How does an antibody hold a surface that is partly oily, partly bare backbone and partly acidic? That is the problem at this site on a phage tail tube protein from Acetobacteraceae. Its strands offer nonpolar and aromatic side chains, while its loops present glycines and carboxylates, so a binder must cover the nonpolar parts without leaving polar groups unpartnered.

The target sequence is: MAYQPGALAGTSYLTVGGLALPVVSGVGYGVSRSQKETLTGQDGVHGFSVKPIPGFIKAVVRDIAEISVAEFEAMEDVPVSLELANGKRISGNGMWCVGAIEVNSDEATIELRFEGPDVEET

The starting design is an antibody Fv: VH: EVQLVESGGGLVKPGGSLKLSCAASGFIFSQYLMSWVRQSPEKRLEWVATIDNLALDDYYPDSVKGRFTISRDNAKNTLYLQMSSLRSDDTAIYYCTRNIVLKQAFDYWGQGTILTVSS VL: DIVVTQSPKFMSTSAGDRVSITCKARQDIRKHLNWYQQKPGQSPKLLIYRATKRNTGVPDRFTGSGSGTDFTLTISSVQSEDVADYFCQQSLQYPLTFGAGTKLELK

The two are predicted to dock like this:
């Protein structure tokens, strides 16, 4: 990776489709996983089924220009990554924007949440 | 209106260096990934470099990695491509392009600047 | 690298005809395929993004279709102004790669 002059020390970044957004607060993530459900019947346990649980990446980011709520809500099948100030990186491919996006105009922030099938710590 | 205007192309001998510039206007420059795409005399298009909106990461194909450096100055709305160790197969029209994250595509292209690498 | 292969290389047609240009990716790129038009003496212009979505100002006669590995650009009724080179480009992963192009001419 090339040296990146201008990066602020201690700043976390959320990258969505390659677009880098400084994180203000509200960081959270869940890795993509499978949940096993026990199948039962009148004569006992029959085994299990597997249900995928999508991973997620969320953060409150700096609203660094007039990127509209509608533009974020239209994002689907994009790579998303979160680089924390301690160097930990969470990433996912094929991510989509979910939930009601909340904008705080007084603080120039926007709350974002993405879900996807391949969220992992790296 | 979105405008991308490249400059800095010219004739260079093999092994030489040259820096291209692209002046951007009509949009908020710091919201966009920017790229260079070149077109050979045979009309083949090749992606050359991409830099993210805050210049945190940059990307290159193997054909130019280590020889080309993309950079940007968001205060001046200007994109750059520093090229070194130039070879004859770098001869091309170099286009400045904008990438909009919603489309994940090169949605605006400049008119290009010509680089010729020849003895 | 994800190679994308266009066919045909050249196409000669009559005004009003329906034409199709294909782009085949070596591996599944889902819908991460774009189409560009380059008229003589001009820079490329984005026609279609994400396989099927028409860019602003692109006439309805241009239609993108496909997903996975096989993609098609269709011009439903070719006009004289559609004489151009057409390129596909995958955007799933770096390095970003273009097809070799298709030259469309009128008879």
């Amino acid at each position: 990776m090339a040296y990146q002059p201008g990066a602020l020390a201690g700043t976390s970044y959320l990258t969505v489709g390659g677009l880098a957004l400084p994180v203000v607060s509200g960081v959270g993530y869940g890795v993509s996983r499978s949940q096993k459900e026990t199948l039962t019947g009148q004569d006992g346990v029959h085994g299990f089924s597997v249900k995928p649980i999508p991973g997620f990446i969320k953060a409150v980011v700096r609203d660094i220009a007039e990127i509209s709520v509608a533009e974020f809500e239209a994002m689907e099948d994009v790579p998303v990554s979160l680089e924390l100030a301690n160097g930990k990186r969470i990433s996912g491919n094929g991510m989509w924007c979910v939930g009601a996006i909340e904008v705080n105009s007084d603080e120039a922030t926007i709350e974002l949440r993405f879900e996807g099938p391949d969220v992992e710590e790296t | 209106e979105v405008q991308l205007v490249e400059s800095g192309g010219g004739l260079v001998k093999p092994g030489g260096s040259l820096k291209l510039s692209c002046a951007a206007s009509g949009f908020i420059f710091s919201q966009y990934l920017m790229s260079w795409v070149r077109q050979s005399p045979e009309k083949r298009l090749e992606w050359v470099a991409t830099i993210d909106n805050l210049a945190l990461d940059d990307y290159y194909p193997d054909s130019v990695k280590g020889r080309f450096t993309i950079s940007r100055d968001n205060a001046k709305n200007t994109l750059y491509l520093q090229m070194s160790s130039l070879r004859s197969d770098d001869t091309a029209i170099y286009y400045c392009t904008r990438n909009i994250v919603l489309k994940q595509a090169f949605d605006y292209w400049g008119q290009g600047t010509i680089l010729t690498v020849s003895s | 690298d994800i190679v994308v292969t266009q066919s045909p290389k050249f196409m000669s047609t009559s005004a009003g005809d329906r034409v199709s240009i294909t782009c085949k990716a070596r591996q599944d790129i889902r819908k991460h395929l774009n189409w560009y038009q380059q008229k003589p003496g001009q820079s490329p212009k984005l026609l279609i993004y994400r396989a099927t979505k028409r860019n602003t100002g692109v006439p309805d006669r241009f239609t993108g279709s496909g997903s996975g590995t096989d993609f098609t650009l269709t011009i439903s009724s070719v006009q004289s102004e559609d004489v151009a080179d057409y390129f596909c480009q995958q955007s799933l992963q770096y390095p970003l790669t273009f097809g070799a192009g298709t030259k469309l001419e009128l008879k």

Numbering runs sequentially along each chain. All structures and binding effects described here come from computation, and none has been measured. Binder residues are marked heavy-chain or light-chain, and each candidate is compared with the parent, the best design up to that point.

What happens with heavy-chain D52N+L102F? The aspartate, in CDR-H2, only grazes target G18, and the leucine, in CDR-H3, only grazes E71 on a target helix.

Result: The modelled interaction gets stronger, and this candidate becomes the parent. Heavy-chain F102 rests against target E71, while heavy-chain N52 lightly brushes target G18 and A20. The larger ring may fill a gap, or removing a charge near an acidic target may help. The edits arrive together, so neither can take the credit.

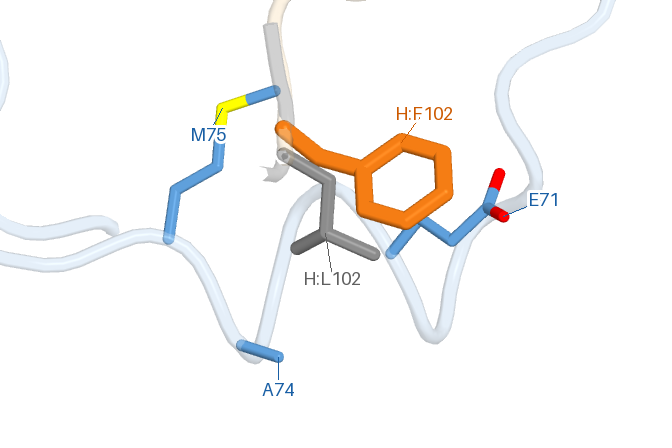
Heavy-chain L102F beside target E71, A74 and M75, with the old side chain in gray, the new one in orange and target residues in blue. Each close-up shows one of several predicted models, with close polar atoms joined by dashes; only those that persist from model to model count as bonds in the text.

Does heavy-chain D57E make a difference? This CDR-H2 aspartate has no lasting contact with the target.

Result: The edit is predicted to be tolerated, ranking about level with the parent, which stays. The glutamate finds no steady partner either. Keeping the charge and adding one methylene probably matters little at a position outside the contact surface.

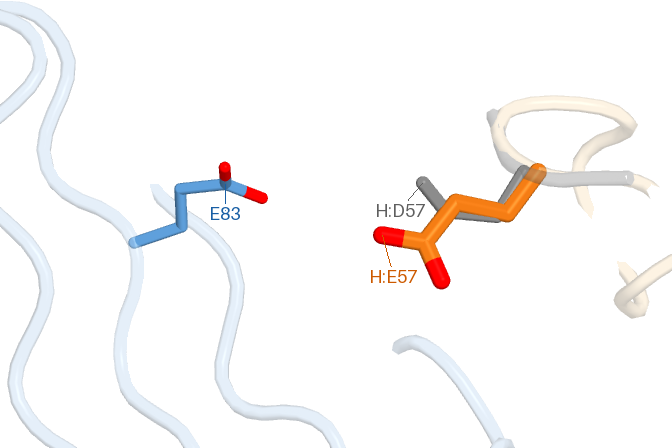
Heavy-chain D57E with target E83.

How does heavy-chain N53Y fare? The asparagine, in CDR-H2, lies against target L19 and A20 and hydrogen-bonds to the A20 backbone.

Result: The candidate ranks far lower and is dropped. It cannot be placed on the target with confidence, so there are no new contacts to read. A plausible explanation is that tyrosine cannot reproduce the short amide's bond to the strand, and its ring may also be hard to accommodate.

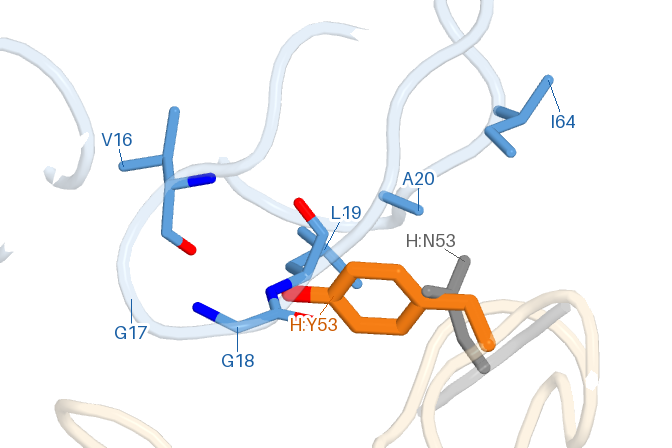
Heavy-chain N53Y laid onto the parent's pose, with target V16, G17, G18, L19, A20 and I64.

What about heavy-chain Q31Y+L33T, both in CDR-H1? The glutamine touches target I64 and hydrogen-bonds to the E66 backbone, while the leucine covers target G18 and L19.

Result: The modelled interaction gets much weaker, and the parent stays. Heavy-chain Y31 contacts target I64 and A65 and bonds to the I64 backbone, and heavy-chain T33 bonds to the target G18 backbone. The pose moves, however. Heavy-chain V101 leaves target G17 and L19, heavy-chain F102 trades target E71 for V16 and L19, and heavy-chain D57 gains a salt bridge to target R89. The new contacts apparently fail to repay the loss of the original packing, though the blame cannot be assigned to one edit.

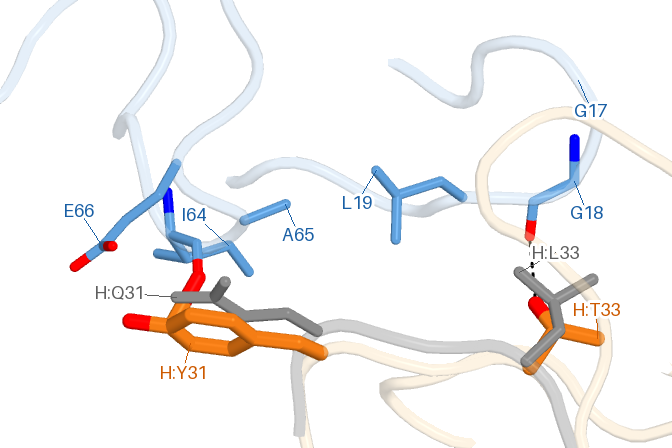
Heavy-chain Q31Y+L33T with target G17, G18, L19, I64, A65 and E66.

Where does heavy-chain Q31M+N53K land? Each of the old amides bonds to target backbone, the glutamine at E66 and the asparagine at A20.

Result: It is far inferior by the score, yields no reliable bound arrangement and is set aside. Methionine lacks the glutamine's polar end, and lysine puts a long, charged chain where a short, neutral one sat. Disrupting both backbone bonds could explain the outcome, but the two effects are not separated.

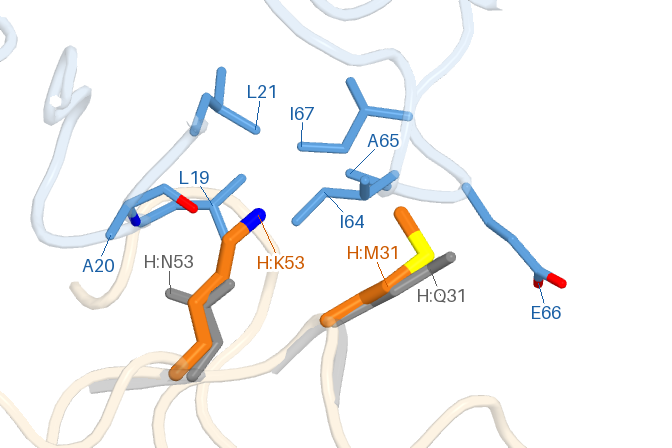
Heavy-chain Q31M+N53K laid onto the parent's pose, with target L19, A20, L21, I64, A65, E66 and I67.

What follows from heavy-chain N52L+V101P? The asparagine skims target G18 and A20, and the valine, in CDR-H3, sits against target G17 and L19.

Result: The candidate underperforms in silico and is not kept. Heavy-chain L52 now presses on target G18, and heavy-chain P101 keeps both of the valine's partners, so the contacts do not explain the decline. Proline may constrain its loop unfavorably, or leucine may be a poor substitute for a small polar group.

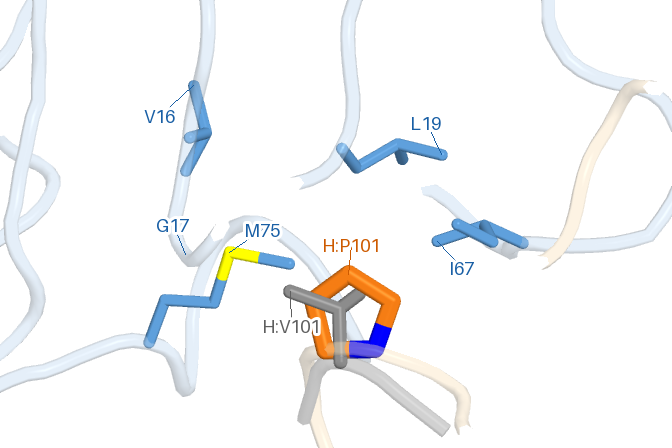
Heavy-chain V101P with target V16, G17, L19, I67 and M75.

How do heavy-chain F102I + light-chain H32Y compare with the parent? The phenylalanine leans on target E71. The histidine, in CDR-L1, lies against target D77 and hydrogen-bonds to both its backbone and its side chain.

Result: The pair ranks lower, so the parent stands. Heavy-chain I102 still meets target E71. Light-chain Y32 keeps the packing and the backbone bond at target D77 but loses the bond to the carboxylate, perhaps because its hydroxyl reaches too far. Elsewhere, heavy-chain I28 loses touch with target E66, and heavy-chain D57 comes near the like-charged target E83. Any of these changes could contribute.

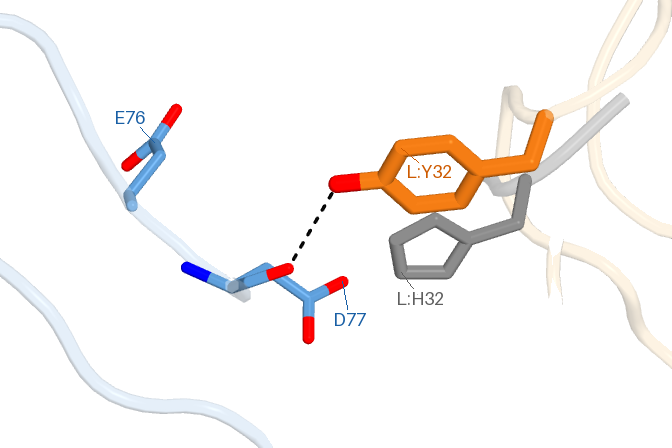
Light-chain H32Y with target E76 and D77.

What does heavy-chain N52V do by itself? The asparagine makes only glancing contact with target G18 and A20.

Result: The edit is predicted to be severely damaging, leaves no trustworthy pose and is discarded. A residue can therefore matter even when it hardly meets the target. Since the leucine-containing candidate also ranks lower, a small polar side chain may suit this spot, possibly by supporting the shape of CDR-H2.

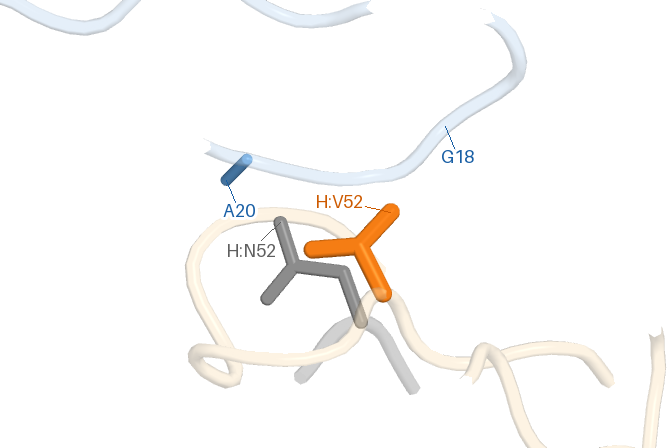
Heavy-chain N52V with target G18 and A20.

And heavy-chain N53R? The edit replaces the amide that nestles against target L19 and A20 and bonds to the A20 backbone.

Result: The candidate underperforms badly in silico, with no dependable placement, and the parent remains. Arginine has hydrogen-bond donors to spare, but they sit at the end of a long, charged chain. The likely lesson is that a donor must be at the right distance, and that an acidic target does not welcome positive charge everywhere.

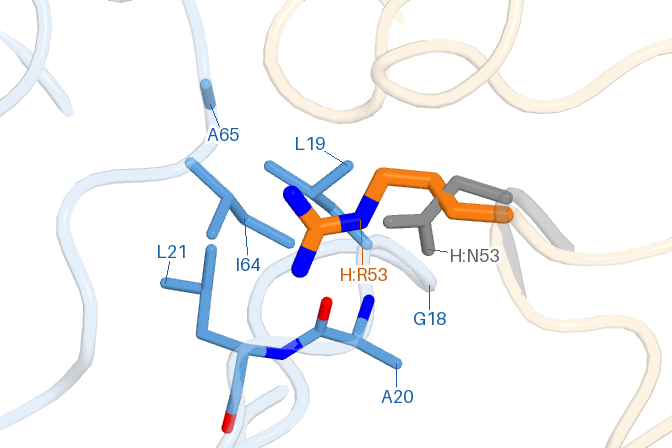
Heavy-chain N53R laid onto the parent's pose, with target G18, L19, A20, L21, I64 and A65.

What comes of heavy-chain N53G + light-chain R30H? The asparagine holds the target strand at L19 and A20, and the arginine, in CDR-L1, lies along target D77 and forms a salt bridge with it.

Result: This candidate ranks far below the parent and is not carried forward. Its pose is too uncertain to interpret. Glycine has no side chain to bond with, and histidine is shorter than arginine and mostly neutral, so two separate attachments may be lost at once.

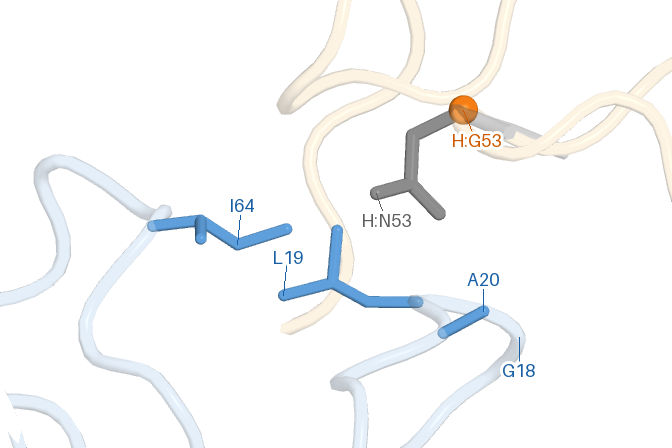
Heavy-chain N53G laid onto the parent's pose, with target G18, L19, A20 and I64.

How does heavy-chain F102I + light-chain R30Y turn out? The phenylalanine contacts target E71, and the arginine pairs with the charge of target D77.

Result: The modelled interaction gets much weaker, and the parent is unchanged. Heavy-chain I102 again reaches target E71, but light-chain Y30 scarcely meets target D77 and the salt bridge is gone. That loss is the natural suspect, although heavy-chain F102I is not tested alone and may share the cost.

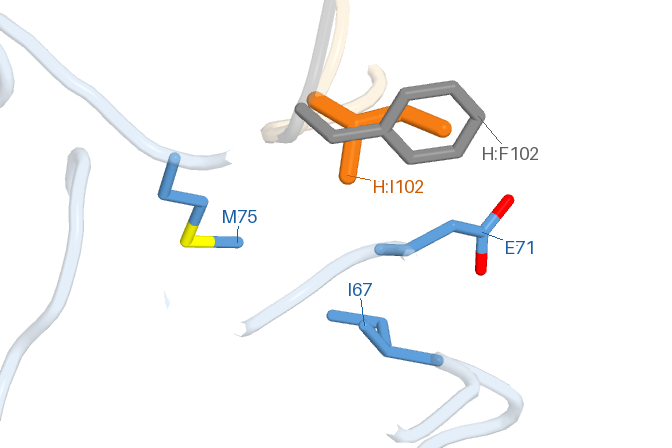
Heavy-chain F102I with target I67, E71 and M75.

What is the effect of heavy-chain I100S? This CDR-H3 isoleucine makes no steady contact with the target.

Result: The edit is predicted to be advantageous, and the candidate becomes the parent. The serine has no steady target contact either, so direct interactions do not account for the gain. A smaller, polar residue may let the loop settle more comfortably.

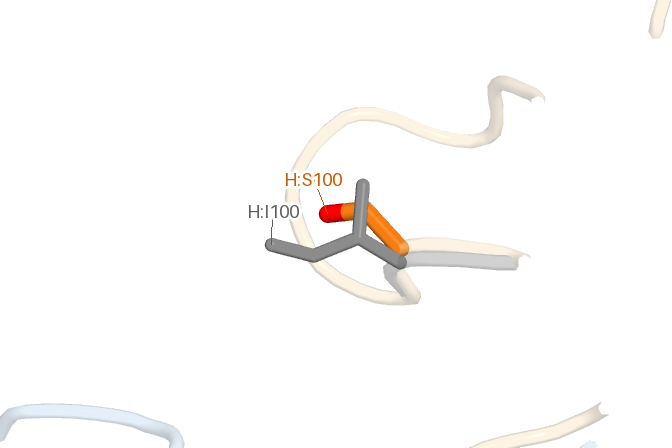
Heavy-chain I100S, with no target residue close enough to be drawn.

Where does heavy-chain N53I+L54V stand? The asparagine touches target L19 and A20 and bonds to the A20 backbone, while the neighboring leucine covers target Y13, A20 and P22.

Result: It is inferior by the score, and the parent is retained. Heavy-chain V54 keeps the leucine's three partners, and heavy-chain I53 contacts target L19 and I64 without the backbone bond. The pose shifts: heavy-chain N52 now bonds to the backbone of target G18 and A20, heavy-chain Q104 meets target G17, and heavy-chain L56 leaves target Y13. The neighboring asparagine may be partly standing in for the lost one.

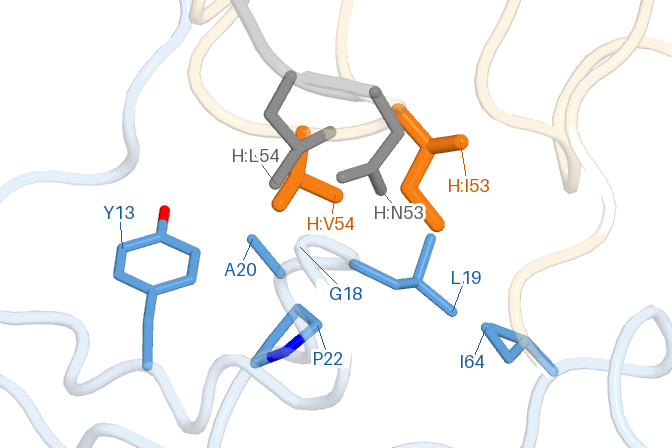
Heavy-chain N53I+L54V with target Y13, G18, L19, A20, P22 and I64.

What happens with heavy-chain Q31E+F102L? In this parent the glutamine touches target I64 and E66 and bonds to the E66 backbone, and the phenylalanine rests on target E71 and A74.

Result: The candidate outperforms the parent in silico and replaces it. Heavy-chain E31 lies along target I64, A65 and E66 and bonds to the backbone of both A65 and E66. A carboxylate is a good acceptor for backbone NH groups, which may outweigh the nearby negative charge of target E66. Heavy-chain L102, the starting residue restored, contacts target I67 and E71. New hydrogen bonds also join the heavy-chain I28 backbone to target E66, and light-chain R50 to the target E76 backbone. Neither edit is isolated, but the ring is evidently dispensable in this setting.

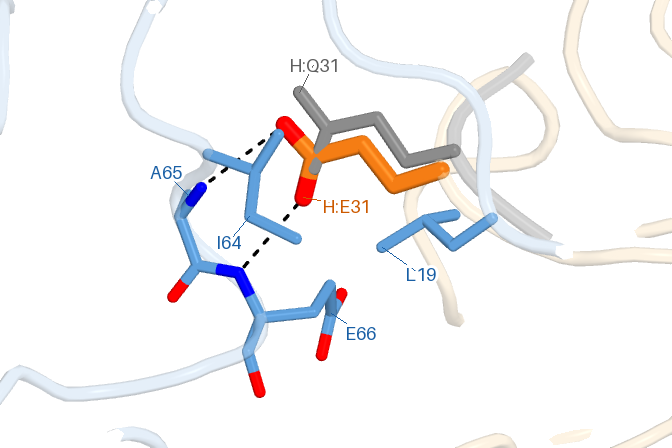
Heavy-chain Q31E with target L19, I64, A65 and E66.

How does heavy-chain N53V + light-chain R50N fare? The asparagine lies on target L19 and A20 and bonds to the A20 backbone, and the arginine, in CDR-L2, bonds to the target E76 backbone.

Result: The pair is predicted to be highly damaging, gives no credible pose and is dropped. Valine cannot hydrogen-bond through its side chain, and the new light-chain asparagine may be too short to reach target E76. The outcome fits the other heavy-chain N53 replacements, so it says little about light-chain R50 alone.

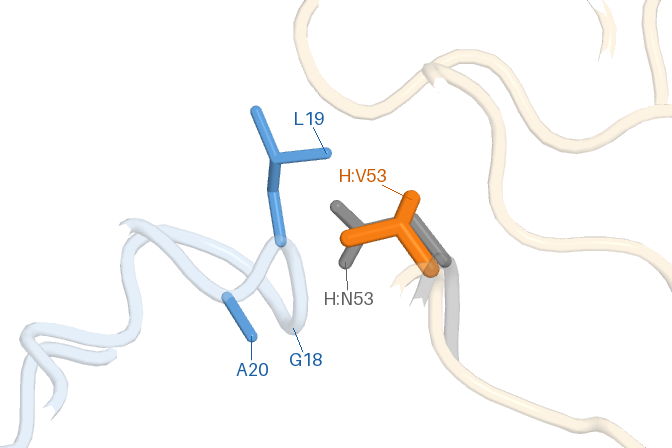
Heavy-chain N53V laid onto the parent's pose, with target G18, L19 and A20.

The best design overall carries heavy-chain Q31E+D52N+I100S, with heavy-chain position 102 back at leucine. It ranks far higher than the start, and its predicted interface is confident.

Its sequence is: VH: EVQLVESGGGLVKPGGSLKLSCAASGFIFSEYLMSWVRQSPEKRLEWVATINNLALDDYYPDSVKGRFTISRDNAKNTLYLQMSSLRSDDTAIYYCTRNSVLKQAFDYWGQGTILTVSS VL: DIVVTQSPKFMSTSAGDRVSITCKARQDIRKHLNWYQQKPGQSPKLLIYRATKRNTGVPDRFTGSGSGTDFTLTISSVQSEDVADYFCQQSLQYPLTFGAGTKLELK

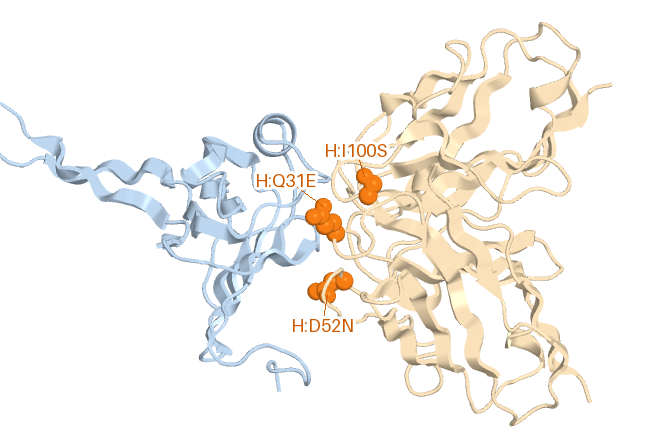
The whole final complex, with the target in pale blue, the binder in pale orange and the side chains that differ from the start as orange spheres.

What, then, does this target want? The predictions favor short polar groups placed against its exposed backbone. The clearest case is heavy-chain N53 at target A20, since every candidate that replaces it ranks lower. Asparagine also suits heavy-chain position 52, and glutamate at heavy-chain position 31 fits the backbone of target A65 and E66, with heavy-chain I28 and Y32 also holding target E66.

Around these bonds, the favored design uses medium-sized nonpolar side chains. Heavy-chain L33 and V101 cover target G17 to L19, heavy-chain L54 and L56 meet target Y13, and heavy-chain L102 lies against target I67 and E71. Behind the contact surface, serine is preferred to isoleucine at heavy-chain position 100. At the acidic loop, the predictions favor keeping light-chain R30 and H32 on target D77, with light-chain R50 reaching the target E76 backbone, though these are only tested in paired edits.

They argue against replacing heavy-chain N53, putting a branched nonpolar residue at heavy-chain position 52, giving up the salt bridge or side-chain hydrogen bond to target D77, and trading established packing for new hydrogen bonds in a shifted pose.